Researcher: The target is the response regulator receiver domain protein (CheY) from Rhodospirillum rubrum: MFPSIPRPPSKPPAVLVVEDDPIIGLDLCETFTDLGYVSIHNATSASQALSILETQPIALAVLDYVLERGATSLPVADTLLVRSIPYLFITGVSDYDGFGKGIPFRHATAPRIEKPFVPTTLKATLLLLLRGRPHLLPAAGTTLE

The starting antibody Fv, numbered sequentially along each chain, is: VH: EVKLVESEGGLVQPGSSMKFSCTASGFTFSSYAMAWVRQVPGKGLEWVANILPDPSNTDYLDSLKSRFIISRDNAKNILYLQMSSLKSEDTATYYCARVGFLGAMDYWGQGTTLTVSS VL: DIVMTQSQKFMSTSVGDRVSVTCKASQNVENDLAWYQQKPGQSPKALIYSASTRYSGVPDRFTGSGSGTDFTLTINNVQSEDLAYFCQQYYLPPLTFGGGTKLEIK

The two are predicted to dock like this:
Amino acid sequence: MFPSIPRPPSKPPAVLVVEDDPIIGLDLCETFTDLGYVSIHNATSASQALSILETQPIALAVLDYVLERGATSLPVADTLLVRSIPYLFITGVSDYDGFGKGIPFRHATAPRIEKPFVPTTLKATLLLLLRGRPHLLPAAGTTLE
Amino acid sequence: EVKLVESEGGLVQPGSSMKFSCTASGFTFSSYAMAWVRQVPGKGLEWVANILPDPSNTDYLDSLKSRFIISRDNAKNILYLQMSSLKSEDTATYYCARVGFLGAMDYWGQGTTLTVSS
Amino acid sequence: DIVMTQSQKFMSTSVGDRVSVTCKASQNVENDLAWYQQKPGQSPKALIYSASTRYSGVPDRFTGSGSGTDFTLTINNVQSEDLAYFCQQYYLPPLTFGGGTKLEIK
Repeated sequence: MFPSIPRPPSKPPAVLVVEDDPIIGLDLCETFTDLGYVSIHNATSASQALSILETQPIALAVLDYVLERGATSLPVADTLLVRSIPYLFITGVSDYDGFGKGIPFRHATAPRIEKPFVPTTLKATLLLLLRGRPHLLPAAGTTLE
Repeated sequence: EVKLVESEGGLVQPGSSMKFSCTASGFTFSSYAMAWVRQVPGKGLEWVANILPDPSNTDYLDSLKSRFIISRDNAKNILYLQMSSLKSEDTATYYCARVGFLGAMDYWGQGTTLTVSS
Repeated sequence: DIVMTQSQKFMSTSVGDRVSVTCKASQNVENDLAWYQQKPGQSPKALIYSASTRYSGVPDRFTGSGSGTDFTLTINNVQSEDLAYFCQQYYLPPLTFGGGTKLEIK
């Protein structure tokens, strides 16, 4: 009888959170932890997020669209789109003020969640986003409650 | 292979309502955003509305928002446009279009003509 | 709203010619620009997306160029069935179209 060598576990999916507000960023990271994710990377700027994307095998991302000082996460969203990495936006009321500040239409199919939101909204949105990619959901049997 | 077929058009009076359907085949309908575009004589092409794979996410030309409703049935592969309080300026050929991955409209139906005339 | 302008409504040309159809956006649309062909009595046909990328099956005699606000569709070896062309921005809703350029083949 041949001894069976255990297979190493699958690498857990890594999450990128792009949020420059420390309270919201912590809340998002805790929400992903509560959903069962164990590899969570928070970036507070587009440049930090792009550096993480170059060095870490990010499997999905959550982007606050408007960042401080008029910056946006658009360069991060463009990179995610090109790499076919699933992503969604979180948005504030000011992200919809008129006159050239909308999210470009090429990102229209990415889900958008308005702030403030509850964790069940994020969970439901992730289930929709990751349908057909169940290996990117947290550990077995994740369902909407 | 990709095929989009709009329902039959018609002649209606001002103030009437009408609903167009578009039957999709040859692709995974539930994975694509869809749009309605109309061709108005004298004004050319005009985007009417789009709907994302999630049917709750819709967007409209502002002037049509109060009278037109886009919807979809992902189980039946049908896109809809409900039009109410029709006006003579709504006279056009209406096209069902698939929104491609980057946002351009890569496949179009044959079109269906609405005439609104007293 | 982003206004798309095709300044030439009609262009006279002959079979075999090279023509350039221009399109100007009222603001920067990056590369989110598509070109369509339409023959009489038919629906629009997609030619080019992302300003310069041809769809599969589109002949290489069609070339898109430009970015930002100024865009050109170059048609080499014009054929008798080449009739009308229009541009569209898909950068921000409302997704607006140019007025179109009709080729008048001599």

Modeller: Every structure and binding outcome here is computed rather than measured.

Researcher: Could VH Ala104Gly give the binder a tighter hold on the target?

Modeller: No, the predicted hold stays similar, so the starting design remains the reference. Neither residue makes a lasting contact. As the pose shifts, VH Leu52 gains target Phe105 while VH Leu102 loses target Leu81.

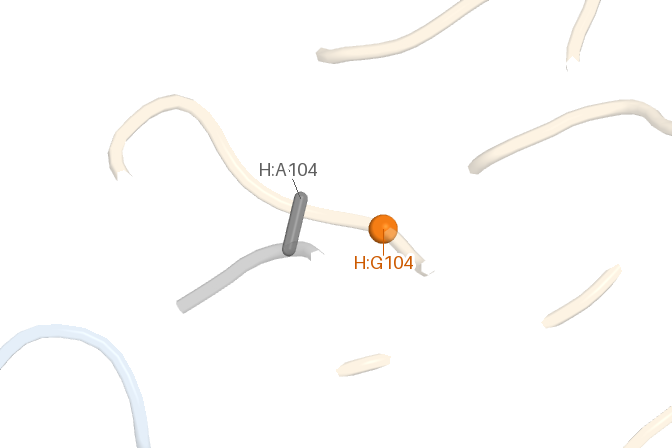
VH Ala104Gly, old side chain gray and new orange, with no target residue (blue in other close-ups) near enough to draw. Only one of the repeated predictions is pictured each time, with dashes for its possible hydrogen bonds; the discussion ignores those that don't recur across predictions.

Researcher: Does the binder bind better with VL Asp32Asn?

Modeller: No, it is predicted to bind far worse. This CDR-L1 aspartate forms a salt bridge with target Arg106, which asparagine only grazes. The pose moves, parting VH Asn50 from target Phe105 and VH Leu102 from target Leu81. The two side chains are alike in size, so the lost charge probably matters.

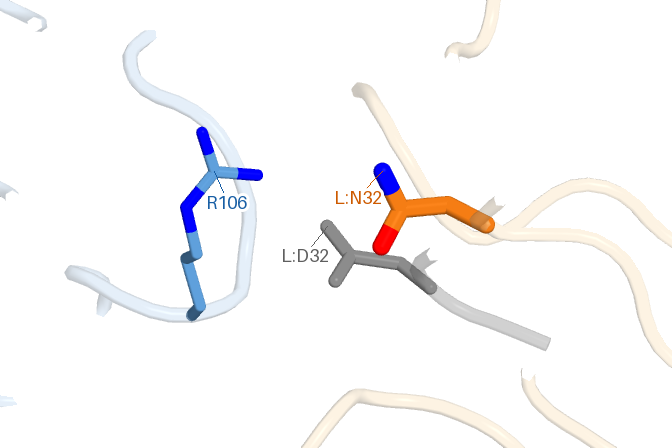
VL Asp32Asn with target Arg106.

Researcher: Could VL Leu95Ile weaken the interaction?

Modeller: Yes, the prediction is much weaker binding. Both isomers rest against target Phe105 from CDR-L3, though VH Leu102 loses target Leu81. Isoleucine branches nearer the backbone and may fit the ring less well, but the contacts hardly explain so large a drop.

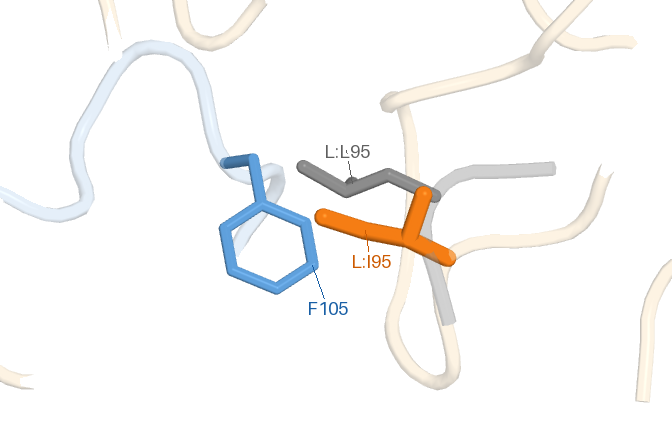
VL Leu95Ile with target Phe105.

Researcher: Could VL Tyr90Leu tighten the hold?

Modeller: Yes, the modelled hold is tighter, and this variant becomes the reference. Either residue at this CDR-L3 position only brushes target Phe105 and Arg106. The pose shifts and brings VH Leu52 against Phe105, so a smaller side chain may let the partners settle together better.

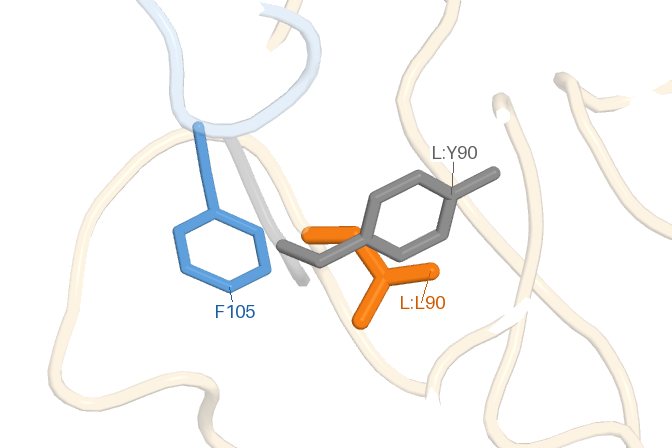
VL Tyr90Leu with target Phe105.

Researcher: Is binding better with VL Tyr91Pro?

Modeller: No, it is computed to be far worse. In CDR-L3, Tyr91 lies against target Pro104, and its backbone hydrogen-bonds to that of target Phe105. The proline variant has no reliable pose, so its contacts are unknown. Proline lacks an amide hydrogen and restricts the backbone, which could disrupt that pairing.

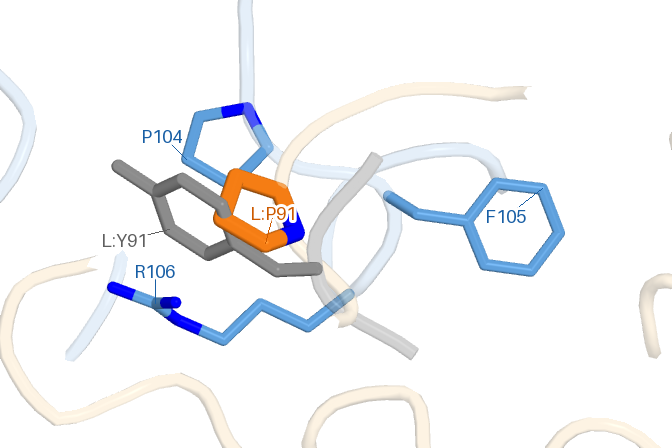
VL Tyr91Pro with target Pro104, Phe105 and Arg106.

Researcher: Could VH Leu102Ser weaken the interaction?

Modeller: Yes, it is expected to. The CDR-H3 leucine meets Leu81 on a target helix, whereas small, polar serine finds no steady partner. VH Leu52 also loses target Phe105, and VH Pro53 loses target Thr109. Reduced hydrophobic contact is a plausible cause.

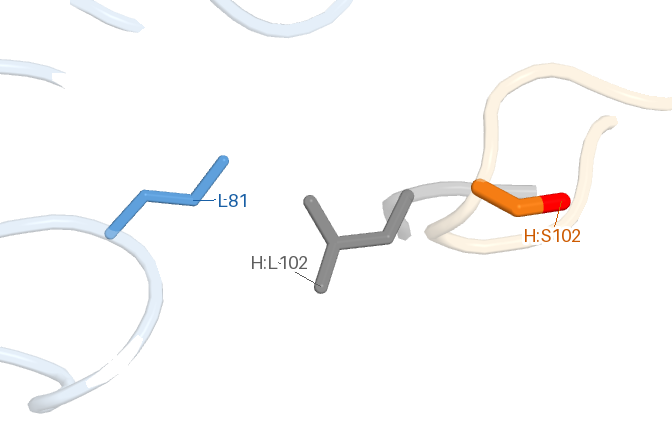
VH Leu102Ser with target Leu81.

Researcher: Could VL Leu90Asn give a tighter hold?

Modeller: No, the predicted hold is similar, and leucine stays. Asparagine likewise skims target Phe105 and Arg106, while a shift in pose takes VH Leu52 off Phe105. Since a polar residue does about as well, being smaller than tyrosine may matter more here than being hydrophobic.

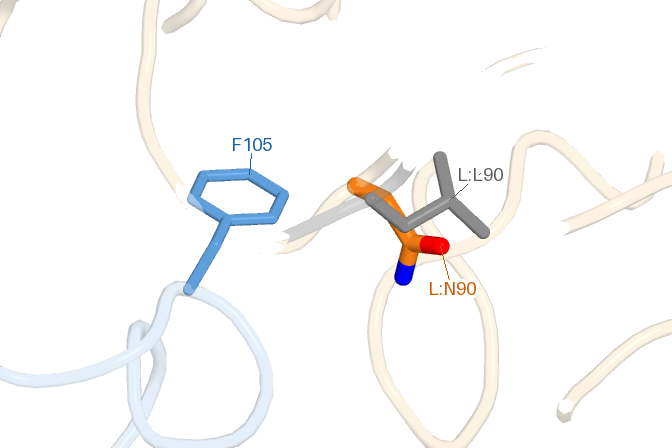
VL Leu90Asn with target Phe105.

Researcher: Does the binder do better with VL Leu95Tyr?

Modeller: No, predicted binding is far worse. Leucine sits against target Phe105, and with tyrosine no trustworthy pose emerges. The larger ring may not fit. Together with isoleucine, this suggests a space closely matched to leucine's shape.

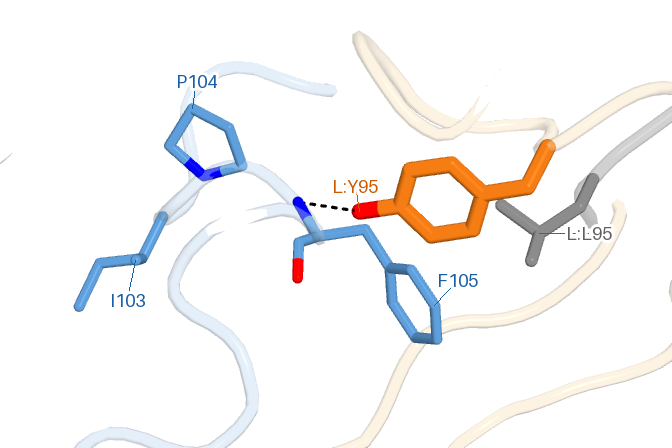
VL Leu95Tyr with target Ile103, Pro104 and Phe105.

Researcher: Could VL Tyr55Phe weaken the interaction?

Modeller: Unlikely; it is expected to stay similar, and the reference is unchanged. Neither ring at this CDR-L2 position steadily touches the target, so the hydroxyl seems dispensable. VH Leu52 again leaves target Phe105 without evident cost.

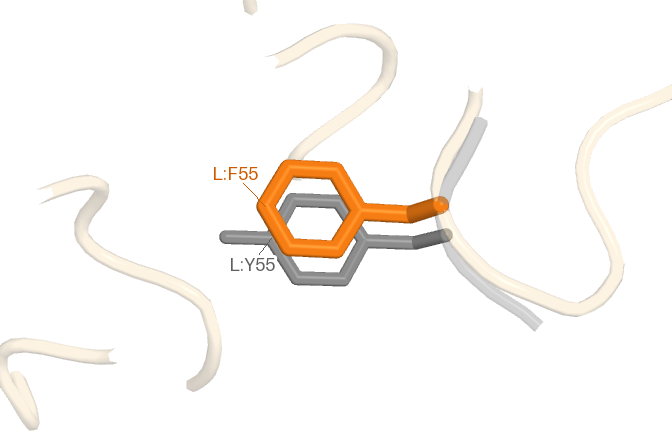
VL Tyr55Phe, with no target residue close enough to draw.

Researcher: Could VL Glu30Tyr give the binder a tighter hold?

Modeller: No, the modelled hold is far looser. Glu30 in CDR-L1 joins VL Asp32 in forming salt bridges with target Arg106. Uncharged tyrosine makes no lasting target contact, which suggests the arginine needs both acidic partners.

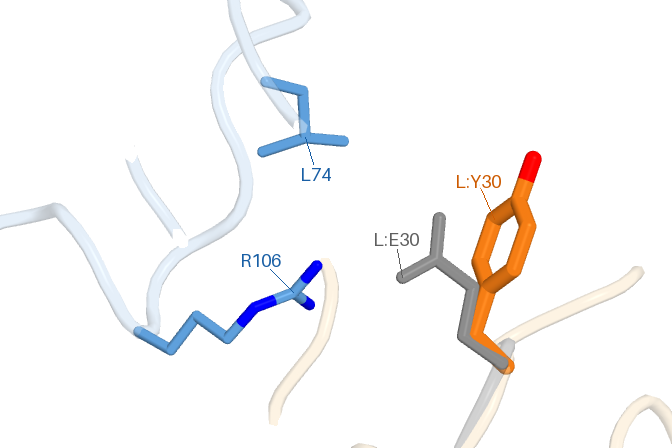
VL Glu30Tyr with target Leu74 and Arg106.

Researcher: Does it bind better with VL Asp32Glu?

Modeller: No, it is predicted to bind far worse. The salt bridge with target Arg106 survives, but the pose shifts, perhaps to accommodate the extra methylene. Asparagine keeps the size and glutamate keeps the charge, yet this position appears to need both.

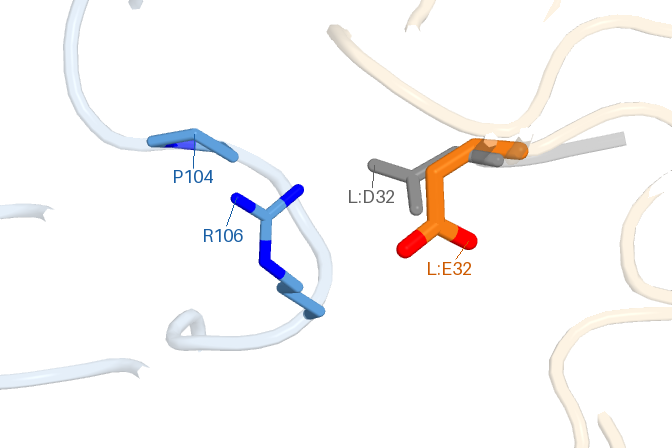
VL Asp32Glu with target Pro104 and Arg106.

Researcher: Could VH Leu52Met weaken the interaction?

Modeller: Unlikely; it is predicted to strengthen it, and the swap joins VL Tyr90Leu in the reference. From CDR-H2, leucine touches target Phe105 and Ala108. Methionine keeps both and also reaches Thr109, probably because its longer, flexible side chain follows the target loop more closely.

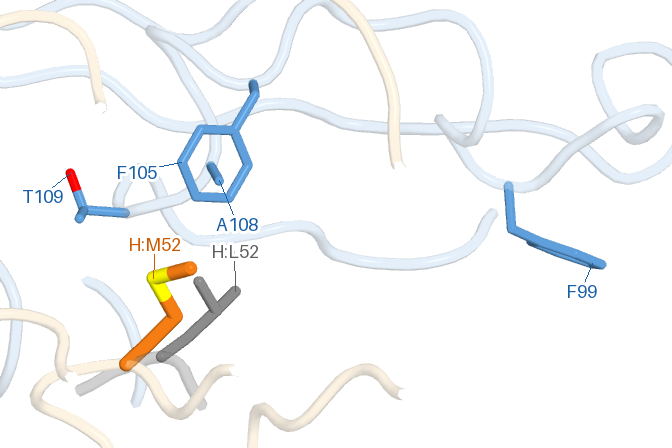
VH Leu52Met with target Phe99, Phe105, Ala108 and Thr109.

Researcher: Could VH Phe101Leu tighten the hold?

Modeller: No, the computed hold stays similar, so phenylalanine remains. Although this position is in CDR-H3, neither side chain has a steady target partner, which may be why the ring makes little difference.

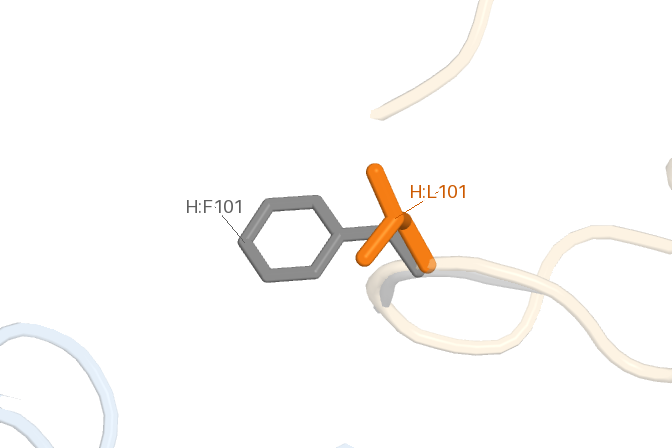
VH Phe101Leu, with no target residue close enough to draw.

Researcher: Is binding better with VH Gly103Arg?

Modeller: Yes, predicted binding is better, and the reference takes on this swap. The CDR-H3 glycine grazes target Phe105, while arginine lightly touches target Leu81 and Arg106. VH Leu102 and VL Leu90 now close against Phe105. The new arginine forms no salt bridge with the target, so the benefit may be indirect, through a snugger fit around that ring.

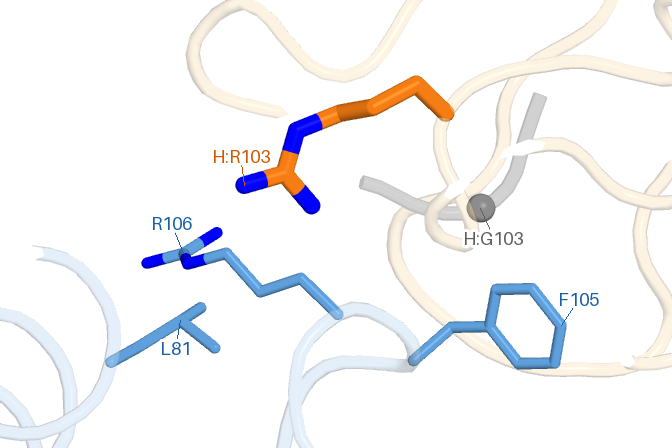
VH Gly103Arg with target Leu81, Phe105 and Arg106.

Researcher: Could VL Tyr91Arg weaken the interaction?

Modeller: Yes, it is expected to weaken it. Arginine preserves the contact with target Pro104 and the backbone hydrogen bond to Phe105, but puts a positive charge near target Arg106. Repulsion probably outweighs the closer contact that VH Arg103 now makes with Arg106.

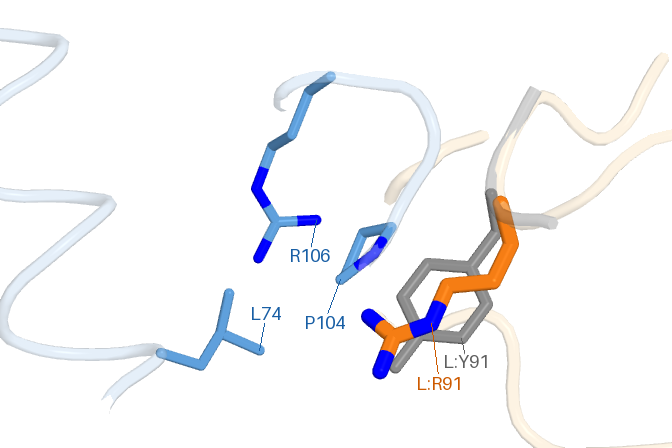
VL Tyr91Arg with target Leu74, Pro104 and Arg106.

Researcher: Could VL Glu30Asp give a tighter hold?

Modeller: No, the predicted hold stays similar, and glutamate is kept. The shorter acid still forms a salt bridge with target Arg106. Unlike VL position 32, this one seems to accept either length as long as the charge remains.

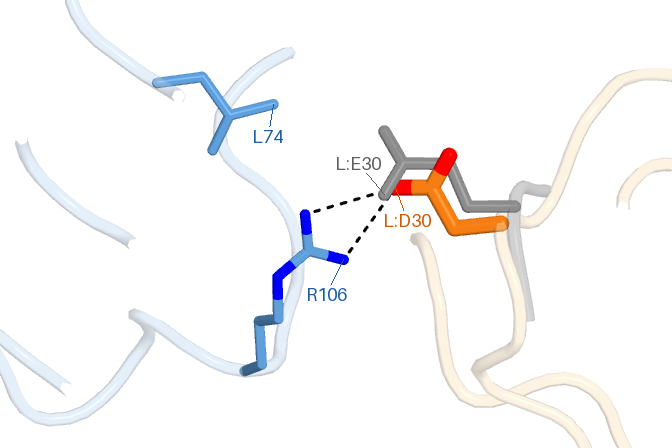
VL Glu30Asp with target Leu74 and Arg106.

Researcher: Which design comes out best overall?

Modeller: The one carrying VL Tyr90Leu, VH Leu52Met and VH Gly103Arg. It is predicted to bind far better than the start, with a confidently modelled interface: VH: EVKLVESEGGLVQPGSSMKFSCTASGFTFSSYAMAWVRQVPGKGLEWVANIMPDPSNTDYLDSLKSRFIISRDNAKNILYLQMSSLKSEDTATYYCARVGFLRAMDYWGQGTTLTVSS VL: DIVMTQSQKFMSTSVGDRVSVTCKASQNVENDLAWYQQKPGQSPKALIYSASTRYSGVPDRFTGSGSGTDFTLTINNVQSEDLAYFCQQLYLPPLTFGGGTKLEIK

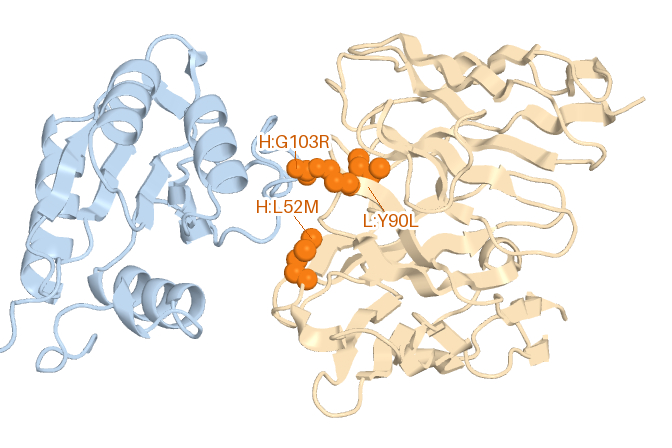
The whole final complex, target pale blue and binder pale orange, with side chains that differ from the start as orange spheres.

Researcher: What does this target want from a binder?

Modeller: The predictions favor gripping the target loop from Gly102 to Thr109, especially Phe105 and Arg106. Phe105 suits a mostly hydrophobic pocket, formed here by VH Asn50, Met52, Val99 and Leu102 with VL Leu90, Pro93 and Leu95. Arg106 suits paired acids: aspartate at VL 32, and glutamate or aspartate at VL 30. Along the loop, VL Leu92 meets target Gly102, VL Tyr91 holds target Pro104 and the Phe105 backbone, and VH Asn57 hydrogen-bonds to the backbone of target Ala108.

They also favor methionine's reach at VH 52, arginine over glycine at VH 103, and something smaller than tyrosine at VL 90. They argue against neutralizing either acid, lengthening VL Asp32, reshaping VL Leu95, putting proline or a positive charge at VL 91, or making VH Leu102 small and polar. Beside target Phe105 and Arg106, even a conservative swap can carry a large predicted cost.